The target was a SnoaL-like domain-containing protein from leotiomyceta.

Target sequence: MSVSLSSLTTREAIADALYRCLLGLDTGDFAMFKSAWLAEDPDTSFVIGDTTTVGFDNIAESLYKRIAALDTTHFTTNIRIDLKDGSDEASLTSYSLAQHYRAGEGLKREGQQLLTGGIYYVDLKEDKGDGLWKVKKWTLKFLWSEGDMSIVGR

Starting minibinder: MDRKLSPAKRRRIAALLEEARRLADRAERAARAGRSPNDPDVRRFYQVYMQAYLGLAFGAGPDSTDPEVERFYDELAELYETYRAILAAVRRR

Backbone model:
């Protein structure tokens, strides 16, 4: 799947940053995953629970390495984008729904799964170098979860 | 990266595990007494278990070999087994 898509409106391009991240995780496509993050900014961060991971290399090592190996689908909906006219910065809220199985078990009838629901809070910036909107800060706050947390790895 | 937990994160995780153990005791008693699987202690137990798991996993990183991190994962595995047993007992009723 191509990283860059033609004919997107600004709001579609902002949402596409989330889609590139999530599709990169679900398909194990690192280039797609990386394209979603403001990777050259040392302050780019991912927040989950009480933990903040700072810097893209650290985000890739913790989030991508852990999740991309699994059989997963990540969905996001109810996207609300706050963008001021002419700004290269935006904020976004959306719902998170993700199903996880251990690698290779997604098509088996196993009882081992982890289902999570929550809210994404995302700060984004347009990268003038390539014209893509990218994540500066991504916060995940869980609302509910069921299953074995060990599935998302250690 | 093999990271150790910061002292603050370690204390946070230890406190969550202690709270989860207290909730597990109450949830087990509720299950033996025939209470609903929607019992607040059963639900809170899972929430605290989840919070502890996330704090450990992202606080230490995926490749940590620190003995303290290993011990915390062992405790979380036992808590999850307890949770499954509680749910099985309640659902049989």
């Amino acid at each position: 799947m191509s990283v860059s898509l033609s004919s997107l409106t600004t709001r579609e391009a902002i949402a596409d940053a989330l889609y590139r991240c999530l599709l990169g995780l679900d398909t194990g496509d690192f280039a797609m995953f990386k394209s979603a993050w403001l990777a050259e900014d040392p302050d780019t961060s991912f927040v989950i629970g009480d933990t903040t991971t700072v810097g893209f290399d650290n985000i890739a090592e913790s989030l991508y390495k852990r999740i991309a190996a699994l059989d997963t689908t990540h969905f996001t909906t109810n996207i609300r984008i706050d963008l001021k006219d002419g700004s290269d910065e935006a904020s976004l809220t959306s719902y998170s729904l993700a199903q996880h199985y251990r690698a290779g078990e997604g098509l088996k009838r196993e009882g081992q799964q982890l289902l999570t629901g929550g809210i994404y809070y995302v700060d984004l910036k347009e990268d003038k170098g390539d014209g893509l909107w990218k994540v500066k800060k991504w916060t995940l706050k869980f609302l509910w979860s069921e299953g074995d947390m060990s599935i998302v790895g250690r | 990266m093999d990271r150790k937990l910061s002292p603050a994160k370690r204390r946070r995780i230890a406190a969550l595990l202690e709270e989860a153990r207290r909730l597990a005791d109450r949830a087990e008693r509720a299950a033996r007494a025939g209470r609903s699987p929607n019992d607040p202690d059963v639900r809170r137990f899972y929430q605290v278990y989840m919070q502890a798991y996330l704090g450990l996993a992202f606080g230490a990183g995926p490749d940590s070999t620190d003995p303290e991190v290993e011990r915390f994962y062992d405790e979380l595995a036992e808590l999850y087994e307890t949770y499954r047993a509680i749910l099985a007992a309640v659902r049989r009723r």

Nothing was measured in a lab; every structure and every outcome came from computational prediction.

## Mutant 1: Y46Q

Y46, on binder helix 2, packed against target S145 and E146 and hydrogen-bonded to S145 and the G147 backbone. With Y46Q, the binder's predicted grip loosened. Glutamine made no lasting contact, probably because a flexible amide could not replace a ring that both covered this strand and reached its polar groups. The starting design remained the incumbent.

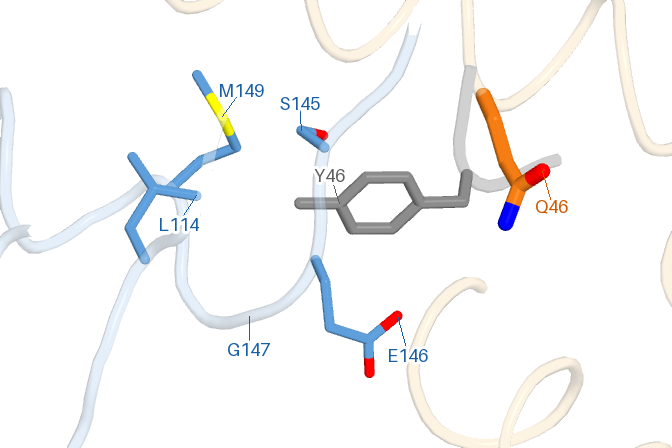
Y46Q near target S145, E146 and G147, with the old side chain gray, the new one orange and target residues blue. In every panel, a dashed line is a polar contact in that particular model; the discussion ignores those that don't recur across predictions.

## Mutant 2: F58R+R84Y

F58, on binder helix 2, lay against target F46, I48, T51 and R66, while R84 on helix 3 had no regular partner. The computed verdict on F58R+R84Y was much worse binding, and the mutant could not be placed reliably on the target. A positive charge among greasy residues and beside target R66 was a plausible cause, though neither substitution was tested alone.

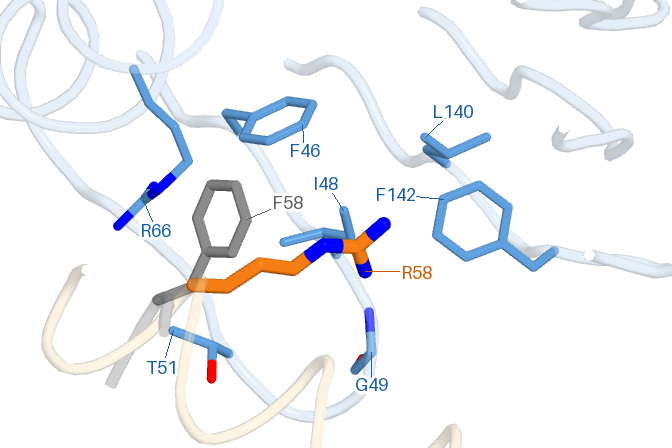
F58R, laid onto the earlier design's pose, near target F46, I48, T51 and R66.

## Mutant 3: L54Y+L87K

Binder L54, on helix 2, sat against target I48, F142 and M149; L87, on helix 3, grazed target E146. L54Y+L87K seemed to hurt modelled binding. Tyrosine kept the same partners and lysine gained a salt bridge to E146, so the contacts did not explain the loss. A bulky, polar-tipped ring may have suited the hydrophobic patch poorly.

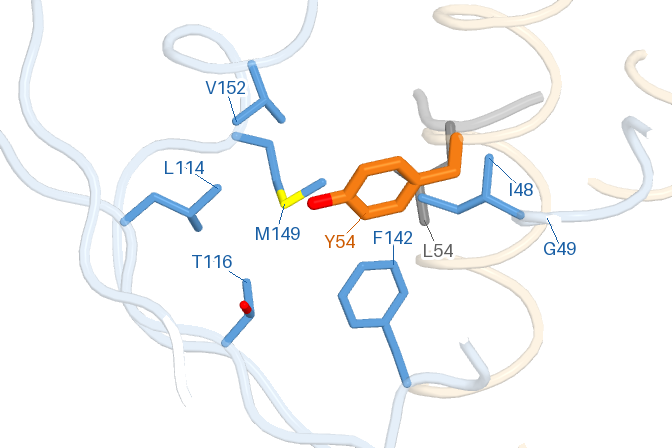
L54Y near target I48, F142 and M149.

## Mutant 4: M50F+Y80F

M50, on binder helix 2, touched target F142 and M149, and Y80, on helix 3, rested on the target's G147–D148 loop. After M50F+Y80F, predicted affinity rose, and this mutant became the incumbent. F50 added target S145 to its partners, while F80 kept the tyrosine's contacts. Binder Y53 also reached target G153 and hydrogen-bonded to the R154 backbone, although binder F58 lost target F46. A rigid ring at 50 may have filled the space better, but the pair shared the credit.

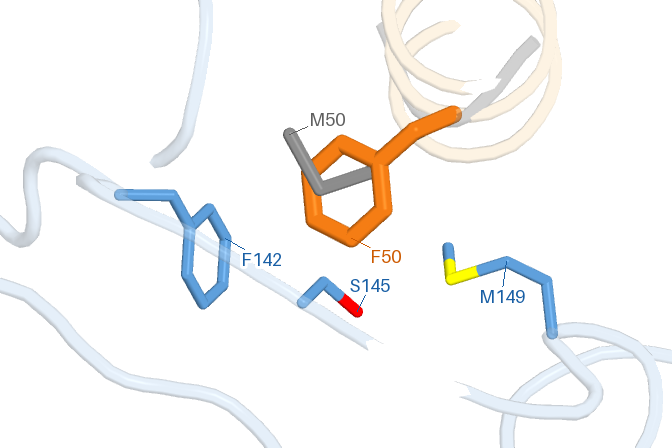
M50F near target F142, S145 and M149.

## Mutant 5: Y73N

Y73, on binder helix 3, leaned on G153 and R154 at the target's C-terminus. The computed effect of Y73N on binding was strongly negative. Asparagine touched only R154, and binder Y53 lost its hydrogen bond to that residue's backbone. The broad ring had probably helped steady the target's tail.

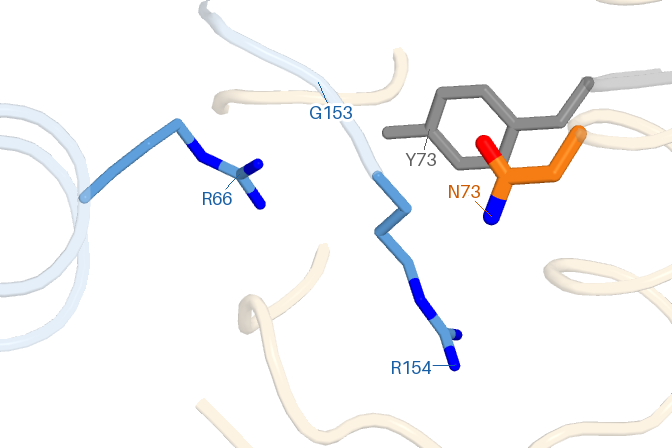
Y73N near target G153 and R154.

## Mutant 6: L54V+Y73H

Binder L54 met target I48, F142 and M149, and binder Y73 met the target's last two residues. For predicted binding, L54V+Y73H was highly detrimental. No trustworthy bound arrangement emerged. Both side chains shrank, perhaps leaving gaps at two sites, and their shares of the loss could not be separated.

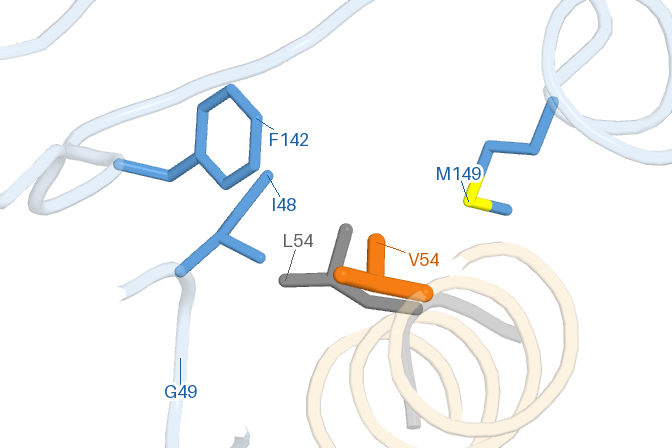
L54V near target I48, F142 and M149.

## Mutant 7: F58W

In the incumbent, binder F58 contacted target I48, T51 and R66. F58W tightened the modelled grip and was carried forward. Tryptophan had the same partners, and binder Y46 now also packed against target G147. The larger ring likely covered more of this mostly nonpolar surface.

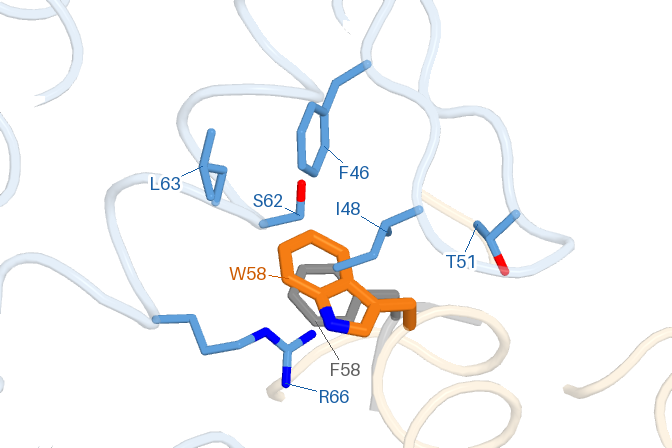
F58W near target F46, I48, T51, S62, L63 and R66.

## Mutant 8: F50Y+Y73Q

Binder F50 nestled against target F142, S145 and M149, and binder Y73 against target R154. The verdict on F50Y+Y73Q was a steep fall in predicted binding. Y50 lost F142, while Q73 stayed on R154 and hydrogen-bonded to it. A hydroxyl may have been unwelcome at 50, but removing the ring at 73 had already proved costly alone and could account for the drop.

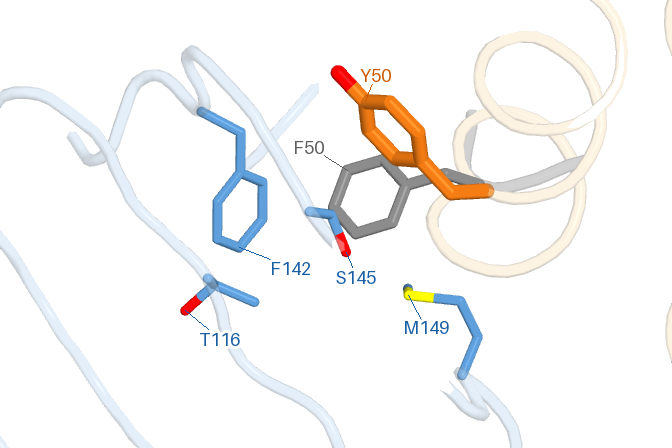
F50Y near target F142, S145 and M149.

## Mutant 9: F50M+R84T

Binder F50 bridged target F142, S145 and M149, whereas binder R84 only brushed target Q112. F50M+R84T appeared to harm computed binding. Methionine retained only M149, and threonine had no stable contact. Since R84 had been peripheral, thinner packing at 50 was the likelier cause.

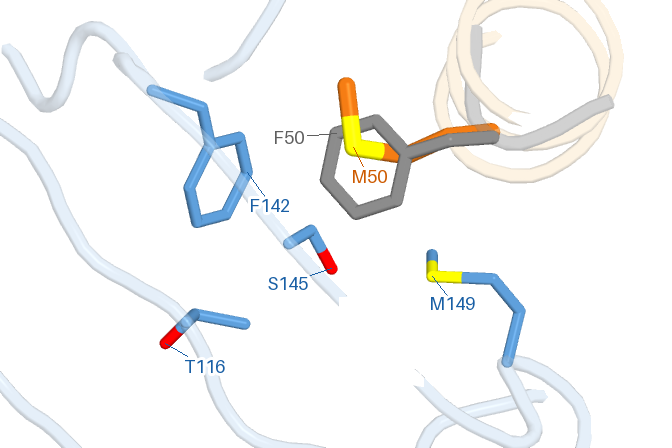
F50M near target F142, S145 and M149.

## Mutant 10: P37R+A57L

P37, in a binder loop, had no consistent target contact; A57, on helix 2, hydrogen-bonded through its backbone to target R66. After P37R+A57L, the binder showed a predicted gain in affinity and replaced the incumbent. L57 packed against target R66, V152 and G153, while R37 merely skimmed target E146. Binder W58 lost R66, and binder D63 lost both a salt bridge to target K65 and a like-charge approach to target E61. Leucine wedging between the target's helix and tail was the most plausible benefit, though it was not isolated.

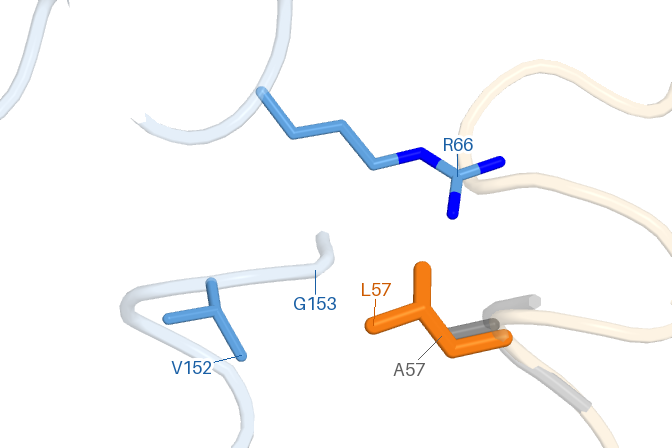
A57L near target R66, V152 and G153.

## Mutant 11: S64T+F80Y

The backbone of S64, in a binder loop, hydrogen-bonded to target R154, and binder F80 covered target G147 and D148. The modelled effect of S64T+F80Y was about neutral, so the incumbent stayed. T64 kept only a faint contact with R154, and Y80 covered the same loop. Barring offsetting effects, the hydroxyl at 80 mattered little, which pointed to M50F as the source of the gain in mutant 4.

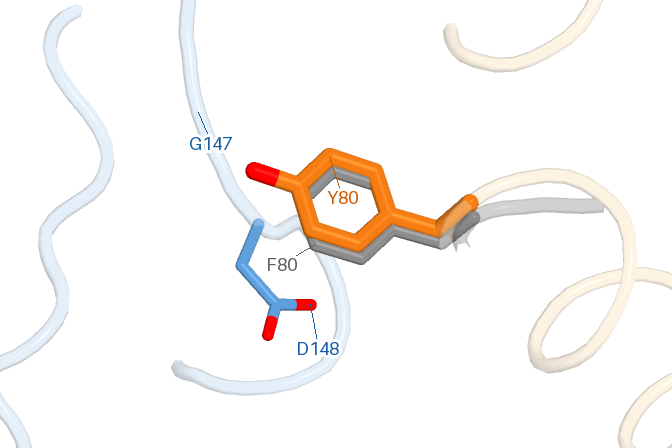
F80Y near target G147 and D148.

## Mutant 12: K9N

K9, on binder helix 1, hydrogen-bonded to target T51. For predicted binding, K9N was essentially neutral and was not kept. The shorter asparagine lost the contact, suggesting that this bond was worth little, as is common where water can compete.

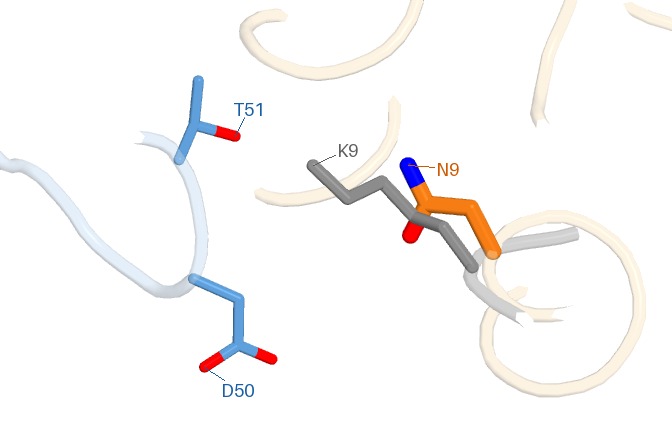
K9N near target D50 and T51.

## Mutant 13: Y49F+E70D

Y49, on binder helix 2, packed against target M149 and hydrogen-bonded to its backbone; E70, on helix 3, lightly touched target R154. Y49F+E70D loosened the computed grip sharply. F49 kept the packing without the hydrogen bond, and D70 formed a salt bridge with R154. Binder Y46, L54 and S64 each lost a contact. The missing hydroxyl may have anchored this stretch of the target, although E70D could also have contributed.

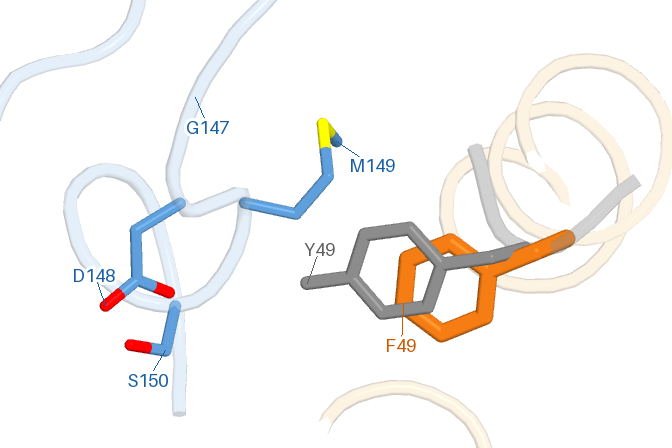
Y49F near target D148, M149 and S150.

## Mutant 14: F50V

Binder F50 again started out against target F142, S145 and M149. The predicted verdict on F50V was weaker binding. Valine held F142 and M149 but lost S145. As with methionine, a hydrophobic side chain without the ring apparently covered too little of the site.

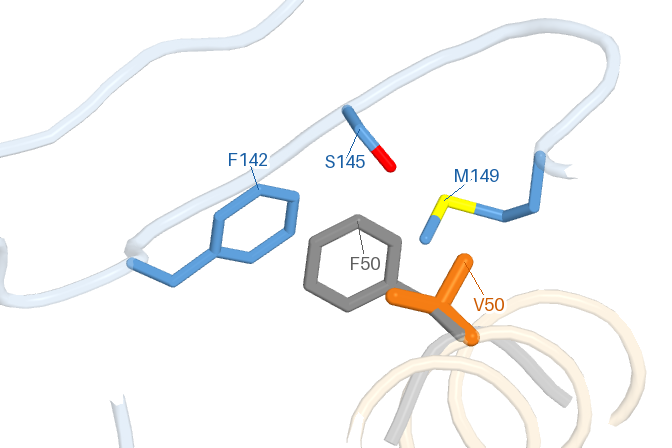
F50V near target F142, S145 and M149.

## Mutant 15: R12K

R12, on binder helix 1, formed a salt bridge with target D50. R12K seemed to do little to modelled binding, and the incumbent stood. Lysine preserved the bridge, so either positive side chain evidently served.

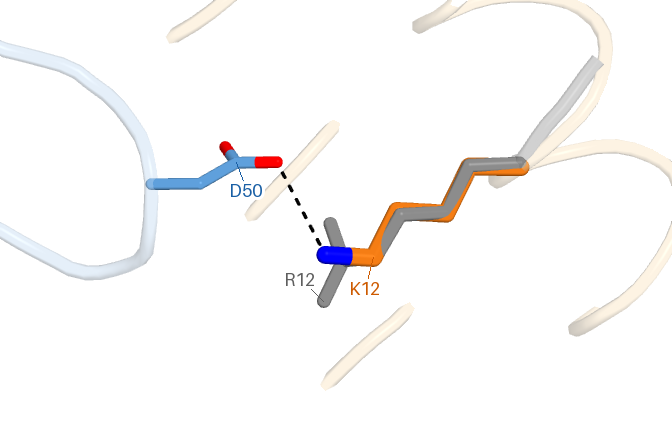
R12K near target D50.

## The final design

The best design was mutant 10, carrying P37R+M50F+A57L+F58W+Y80F. It was predicted to bind far better than the start, with a confidently modelled interface.

Final sequence: MDRKLSPAKRRRIAALLEEARRLADRAERAARAGRSRNDPDVRRFYQVYFQAYLGLLWGAGPDSTDPEVERFYDELAELFETYRAILAAVRRR

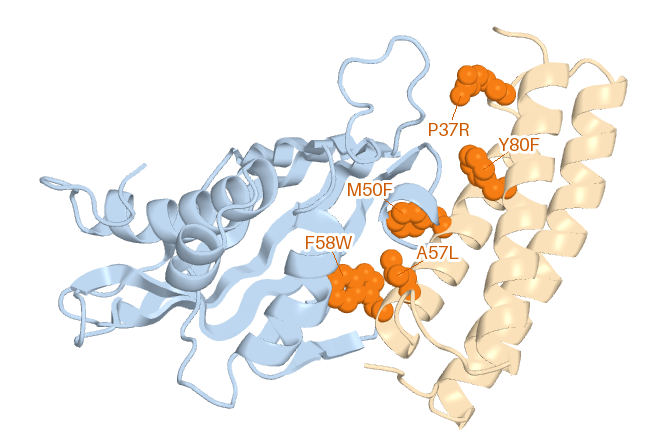
The final complex, with the target pale blue, the binder pale orange and side chains that differ from the start as orange spheres.

## What the predictions favored

The predictions favored large hydrophobic side chains along binder helix 2: phenylalanine at 50 against target F142, S145 and M149, and tryptophan at 58, which ended up against target F46, I48, T51, S62 and L63. Leucines at 54, on the target's I48 patch, and at 57, between target R66 and V152, completed this face, though both were judged only through paired substitutions.

Around that core, tyrosines were favored at binder 46, on the target's S145–G147 stretch, and at 73, on target R154. Binder Y49 and Y53 supplied hydrogen bonds to the target backbone, with Y49 tested only in a pair and Y53 never varied. The binder's edges looked tolerant: phenylalanine or tyrosine at 80, arginine or lysine at 12, and lysine or asparagine at 9.

The clearest things to avoid were smaller replacements for the rings at binder 46, 50 and 73 and, less certainly, a charge at 58 or loss of the hydroxyl at 49. New salt bridges or hydrogen bonds did not rescue mutants that also disturbed these positions or L54.